User: The target is an Arm DNA-binding domain-containing protein from Sphingobacteriaceae: MATVSAKVYEHHKKADGTYNVKICVHHKRERKFIDTNHYVVRKQLTKDYKIKDSFVVEKVDRQLKEYRKVISELDDRLIDFTAESLRDFLRDKDEDIDFVKFCDNHIKRLRNDGRERSADNHRVIRNSLVDFFKRESFSINEYWLKNANNFHVWDYNLFWMSIRTNVAERLAAFYKS

The starting design is a 63-residue minibinder: MSKEEEIEELKSILREAARLNAYVEAKQKKFAKKNPGSEEAKAQKEILDNIRKEIKELMDLAN

Computed backbone of the complex, before any changes:
């Protein structure tokens, strides 16, 4: 099960005498860390480097509760995450997604596998998105979703269907051999 | 790289798709919260839920 907790480390003392409070993400027996915007001084810590200041504890606990809610909402999908990718998701889920870069990586994989027609089909979809938005890169965000009900959500679904078809065909071939 | 590397590559692709879909779901949840009762949010959720289901079905076949 994935867990989160607050940590302060003695050896991370900054030149100004402060310590960053870090959130430890523990998943699949690995630990990864998120830097917070919370800083403490030595007087706000116990001898064992636990946070004792009540205002700092309250703010950190709010952030931990939010992360625990996100982990709970992922549910059975946690198995698809490594500790690193879960830490990145918790830290970055509110950031924009570079969908064009994701498409380009998939196209590159298809070409490396010798699947030129599939790669060309995905490139047509990718280019349609760039041409529509007049950008080499765009981010999936709430504005994109709102305006893409008939276009961008459909394009994302079409891109998924292309991946789905490729994977399904390869699985079928694997089991026939 | 010529043994069961194919099945592991397919699983890796499915895991990447699952993680991307989780990011898009997070954005859709924020949109739905800001736009309660929106038919757009409902349609988006149905599409994303179906993608999640299909990823799981393919992963089950790969296992």

How does it sit?

Model: Its two helices lie against a mostly helical surface. Below, residues numbered up to 63 are the binder's, and higher ones are the target's. The first helix runs from F174 past W160 to F89, and the second returns along V153, Y156 and W160, with salt bridges at the edges. All structures and binding outcomes here are computed, not measured.

User: This is our first baseline. Y23 packs against F89, K93 and I97, and K27 hydrogen-bonds to the D94 and E95 backbone. What do Y to D at position 23 and K to Y at position 27 do to affinity?

Model: They sharply reduce predicted affinity. The binder shifts, D23 finds no steady partner, and Y27 meets N149 and V153. Replacing a packed ring with a short acid may be costly, though either swap could be responsible.

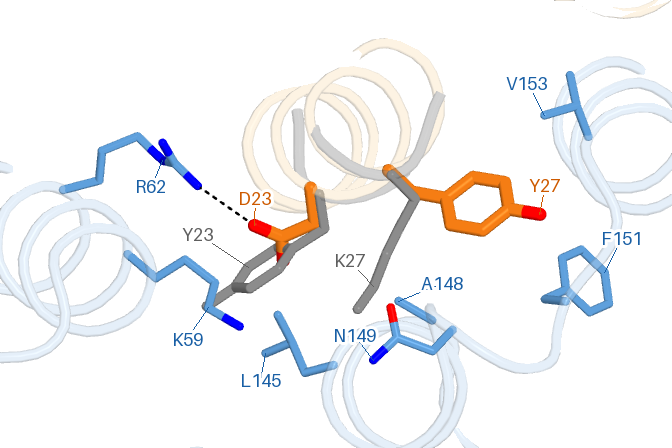
Y to D at 23 and K to Y at 27, with N149 and V153, the old binder overlaid on the new pose (old side chains gray, new orange, target blue). The close-ups each come from a single predicted structure, whose polar contacts are dashed; the description keeps to bonds found in a majority of the models.

User: R19 touches F81 and the D80 backbone, while I47 touches V153 and N157. With R to I at position 19 and I to V at position 47, is binding expected to hold, rise or fall?

Model: It is likely to rise, and both swaps enter the baseline. I19 packs against F81 and F102, and V47 adds W154. Those aromatic surfaces plausibly suit compact hydrophobic side chains, but the credit cannot be divided.

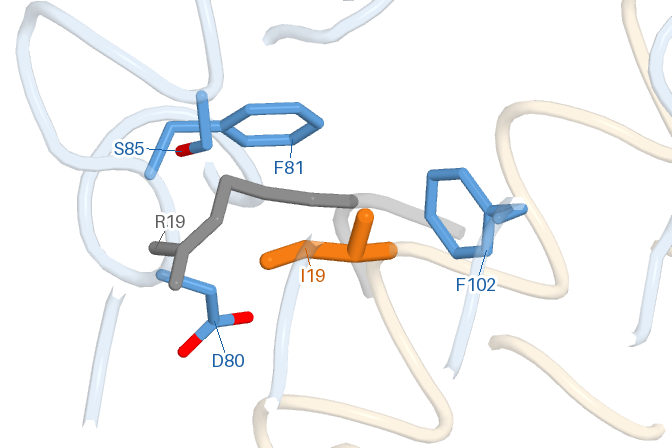
R to I at 19, with D80, F81 and F102.

User: E5 pairs with R117, and L10 rests on V167, R170 and L171. Do E to I at position 5 and L to Y at position 10 weaken the interaction?

Model: Yes, the modelled interaction weakens. I5 has no lasting contact, and Y10 hydrogen-bonds to R170 but leaves L171. The lost salt bridge or the bulkier ring could explain it.

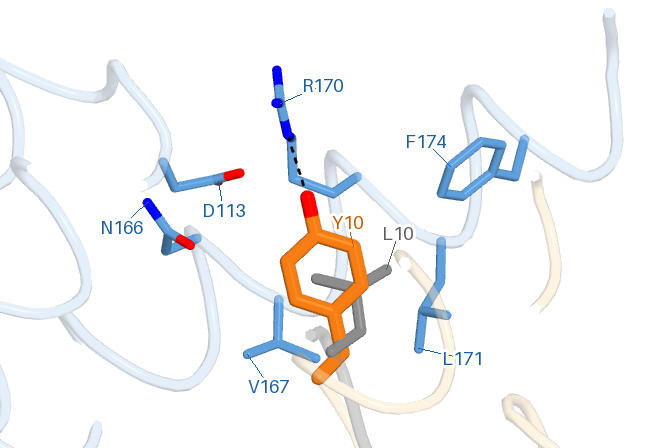
L to Y at 10, with V167, R170 and L171.

User: I7 touches F174, and I55 touches W160. Do I to L at position 7 and I to V at position 55 improve affinity?

Model: No, predicted affinity is steady, so the baseline stays. Both keep their aromatic partners, suggesting that exact shape matters little here.

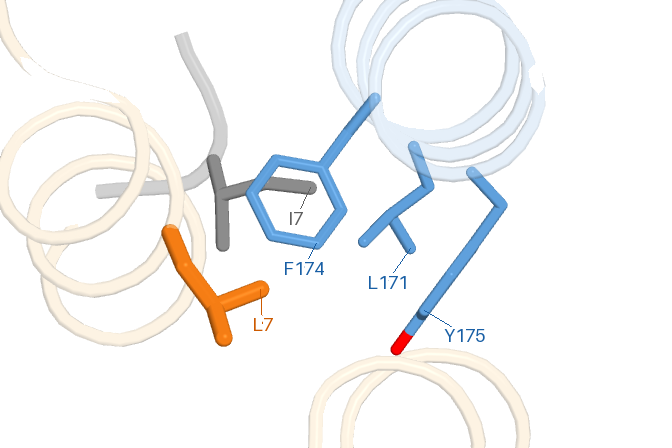
I to L at 7, with L171, F174 and Y175.

User: A62, near the binder's end, grazes L171 and Y175. What does A to R at position 62 do?

Model: It reduces predicted affinity. R62 only brushes Y175, and L58 loses V167, but these small changes offer no clear explanation.

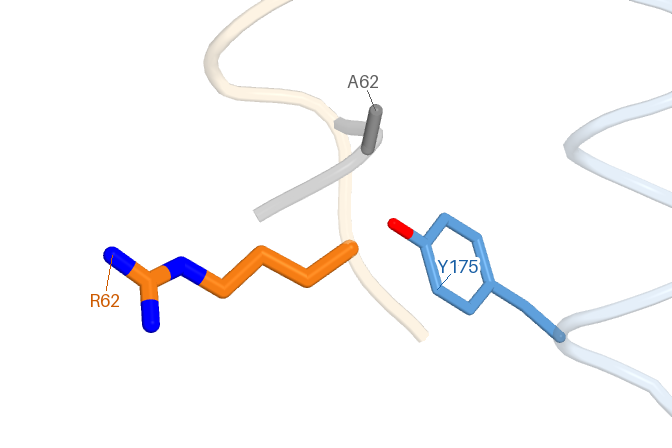
A to R at 62, with Y175, the old binder overlaid on the new pose.

User: K3 lies against F174, and E9 against N121. Would K to R at position 3 and E to S at position 9 keep, gain or lose binding?

Model: They are likely to keep it, and the baseline stands. R3 hydrogen-bonds to S177 and the F174 backbone, and S9 to R170. Such bonds may gain little over bonds to water.

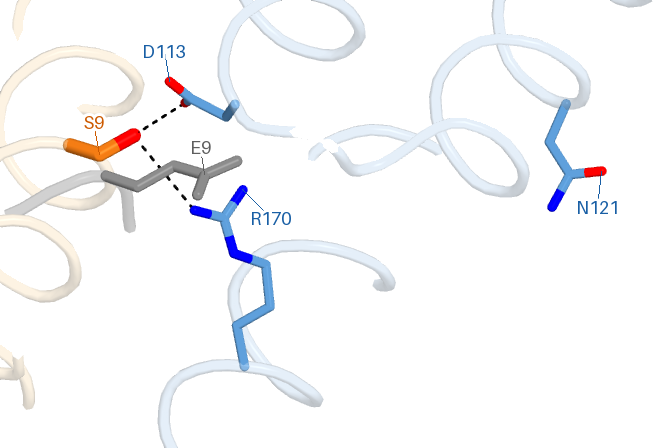
E to S at 9, with D113, N121 and R170.

User: E16 hydrogen-bonds to H106 and touches H122. Does E to F at position 16 weaken the interaction?

Model: No, the modelled interaction tightens, and F16 joins the baseline. Its ring packs among F102, C103, H106, H122 and I125. This lone swap suggests that the pocket prefers a nonpolar ring to a carboxylate, which is costly to strip of water.

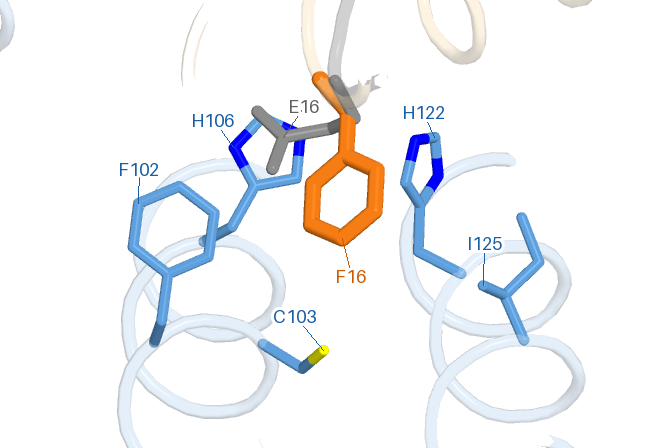
E to F at 16, with F102, C103, H106, H122 and I125.

User: I55 rests on W160. Does I to E at position 55 improve affinity?

Model: No, computed affinity holds level, leaving the baseline unchanged. E55 keeps W160 and forms a salt bridge with R77, but sits near D80. Attraction and repulsion may cancel.

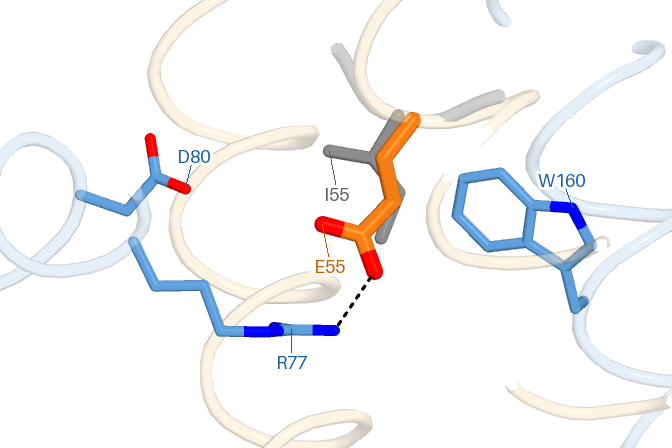
I to E at 55, with R77, D80 and W160.

User: E6 forms a salt bridge with R170. What does E to W at position 6 do?

Model: It leaves predicted affinity about the same and is not carried forward. W6 packs against F174 and hydrogen-bonds to the R170 backbone, perhaps making up for the lost charge pair.

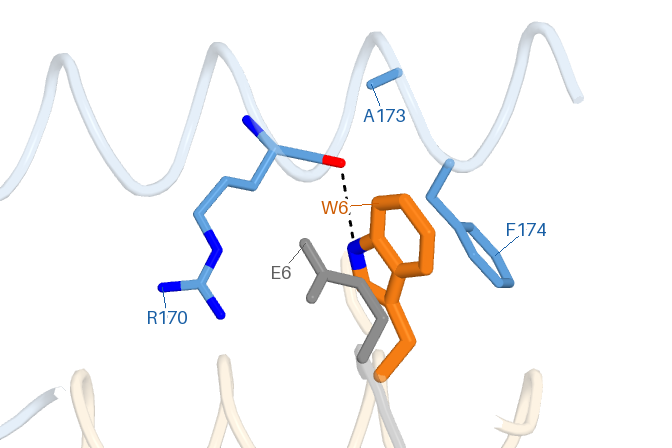
E to W at 6, with R170, A173 and F174.

User: R15 touches D80, and F16 occupies the pocket by H106. What is expected of R to Y at position 15 with F to Y at position 16?

Model: A large loss of predicted binding. Y15 still touches D80, Y16 misses I125, and distant salt bridges to E73 and D76 disappear. Removing positive charge beside D80 may hurt, as may adding a hydroxyl to the pocket.

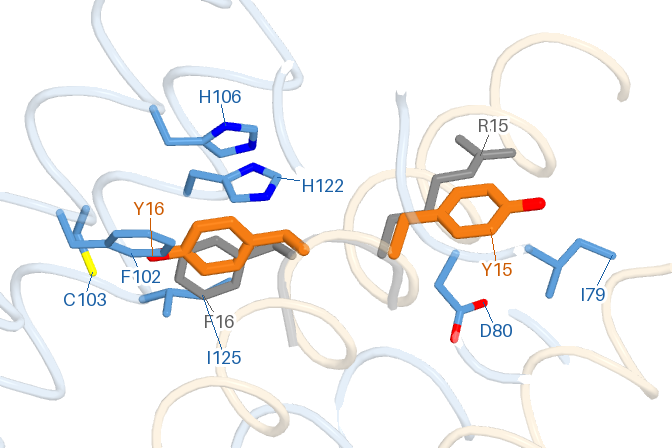
R to Y at 15 and F to Y at 16, with D80, F102, H106 and I125.

User: K3 touches F174, while K27 meets I140 and the D94 and E95 backbone. Do K to Y at position 3 and K to W at position 27 weaken the interaction?

Model: No, the modelled interaction is essentially unaffected, and the baseline remains. Y3 keeps F174. W27 retains the E95 backbone bond and packs against I140 and N141, so lysine seems replaceable here.

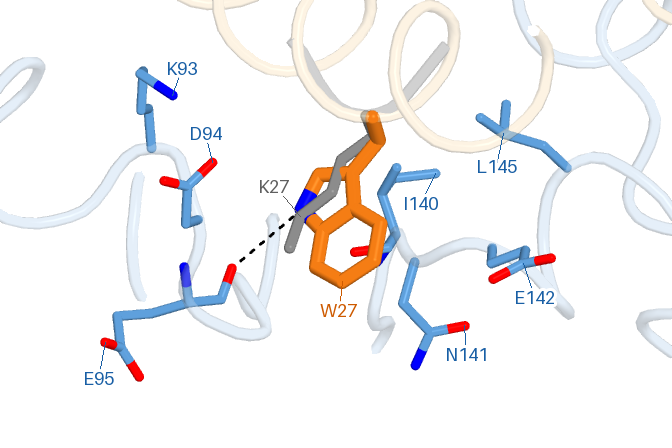
K to W at 27, with E95, I140 and N141.

User: With K3 on F174 and F16 in its pocket, do K to Y at position 3 and F to H at position 16 improve affinity?

Model: No, predicted affinity drops. Y3 keeps F174 and bonds to S177, but H16 makes no steady contact. Since Y3 also appears in the previous, neutral design, the smaller, more polar histidine is the likelier cause.

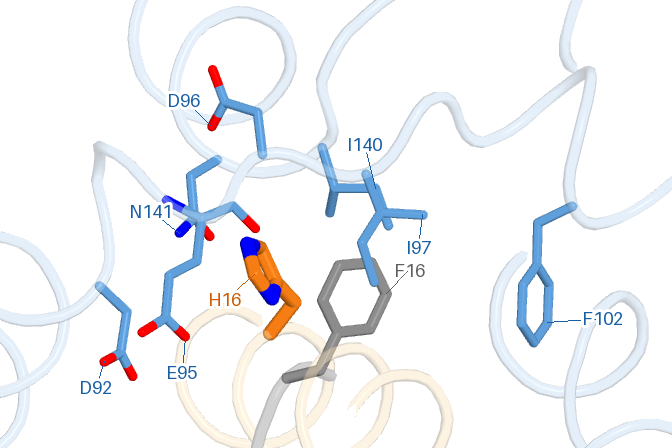
F to H at 16, with I97, F102 and I140.

User: L10 touches V167, R170 and L171, and Y23 lies among F89, D92, K93, I97 and F102. What do L to Y at position 10 and Y to R at position 23 do?

Model: They reduce predicted affinity. Y10 leaves V167, and the E6 salt bridge to R170 goes. R23 bonds to the backbone of D92, K93 and E95 but loses F102. Crowding at 10 or the missing ring at 23 could be responsible.

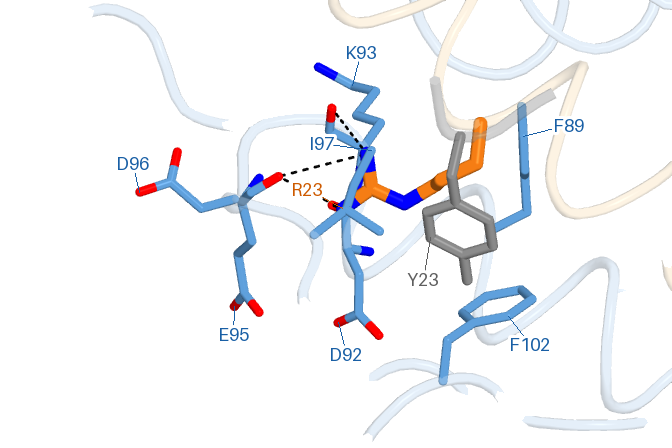
Y to R at 23, with F89, D92, K93, E95 and F102.

User: E8 has no stable partner, and A26 touches K93. Would E to D at position 8 and A to M at position 26 keep, gain or lose binding?

Model: They are likely to lose binding. D8 grazes R115, and M26 adds F89 while Y23 loses K93. Methionine may crowd its neighbor, and aspartate favors helices less than glutamate does.

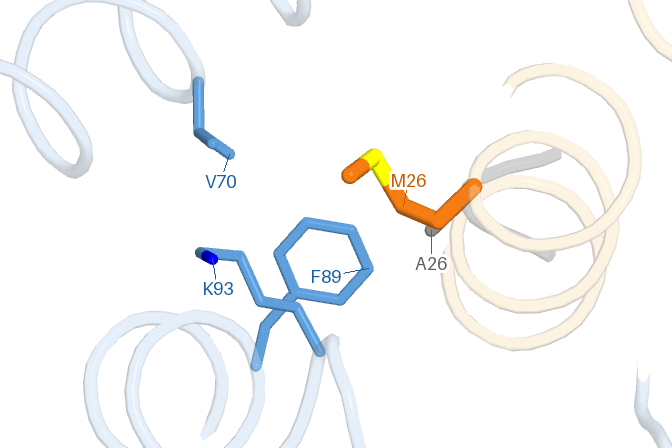
A to M at 26, with V70, F89 and K93.

User: V24 packs against I140 and Y156, and K27 bonds to the D94 and E95 backbone. Do V to Q at position 24 and K to R at position 27 weaken the interaction?

Model: Yes, the modelled interaction weakens. Q24 keeps only Y156, while R27 loses those bonds and skims N150, F151 and H152. A polar amide may suit this hydrophobic patch poorly, though neither swap is isolated.

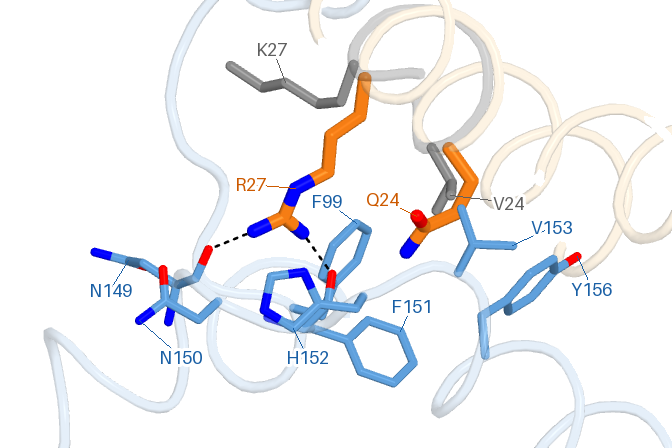
V to Q at 24 and K to R at 27, with N150, F151, H152 and Y156.

User: E5 pairs with R117, and F16 sits between F102 and H122. Do E to R at position 5 and F to Y at position 16 improve affinity?

Model: No, computed affinity drops. R5 puts positive charge beside R117, while Y16 keeps all the pocket contacts. Repulsion is a plausible cause, but a cost from the hydroxyl remains possible.

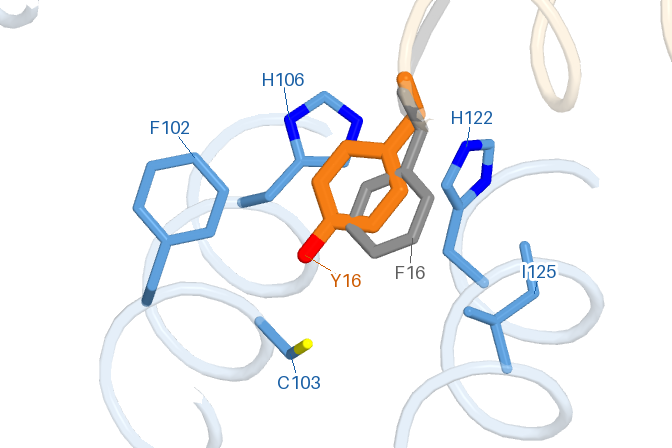
F to Y at 16, with F102, C103, H106, H122 and I125.

User: I19 touches F81, and I51 lies on Y156 and W160. What do I to Y at position 19 and I to L at position 51 do?

Model: They greatly reduce predicted affinity. Y19 reaches S85, F89 and F102, and L51 keeps both partners, but E54 loses its hold on W160. Either new shape may disturb the neighboring packing, despite the added contacts.

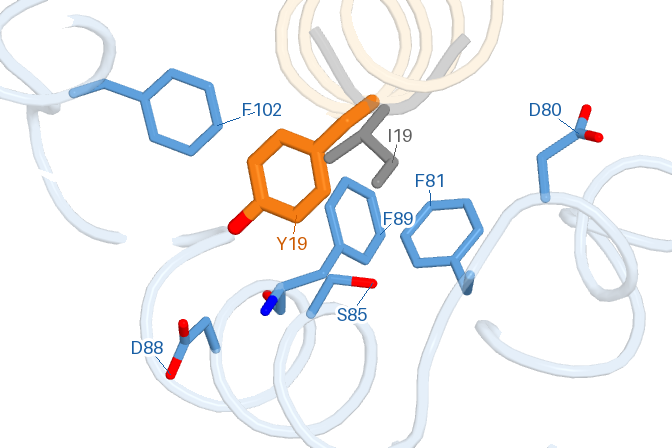
I to Y at 19, with F81, S85, F89 and F102.

User: L10 rests on V167, R170 and L171, and A18 on D80. What is expected of L to I at position 10 with A to S at position 18?

Model: A likely gain in binding, so both enter the baseline. I10 keeps R170 and L171, I13 picks up V167, and S18 hydrogen-bonds to D80. The new bond, the repacking or both may help.

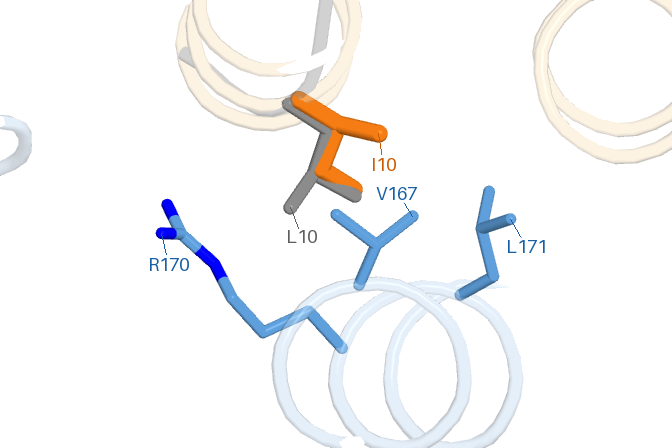
L to I at 10, with V167, R170 and L171.

User: Which design is best overall, and what does this target want?

Model: That last one, predicted to bind far better than the start, carries I10, F16, S18, I19 and V47: MSKEEEIEEIKSILRFASILNAYVEAKQKKFAKKNPGSEEAKAQKEVLDNIRKEIKELMDLAN

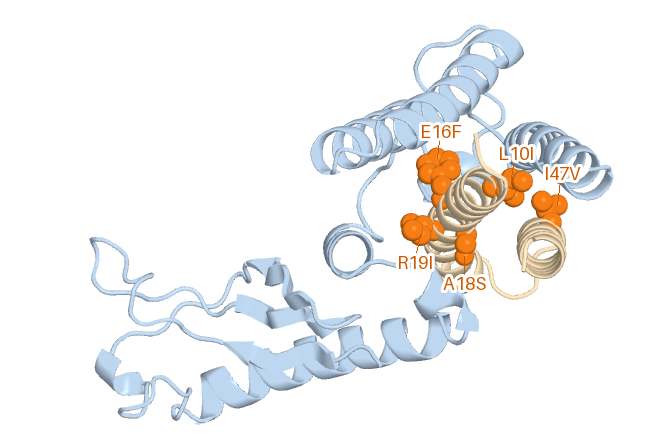
The final complex, target pale blue and binder pale orange, with side chains that differ from the start as orange spheres.

The predictions favor a hydrophobic core with polar edges. The clearest preference is phenylalanine at 16, in the pocket by F102 and H106. Paired swaps give less certain support for isoleucine at 10 and 19, serine at 18 beside D80, tyrosine at 23 against F89, and valine at 24 and 47. The best design also keeps I51 on Y156 and W160, R15 by D80, and E5, which can pair with R117.

Positions 3, 6, 7, 9 and 55 appear tolerant. The predictions argue against arginine at 62 and, more tentatively, tyrosine at 10 or 19, polar replacements at 16 or 24, charge at 23, and a positive residue facing R117.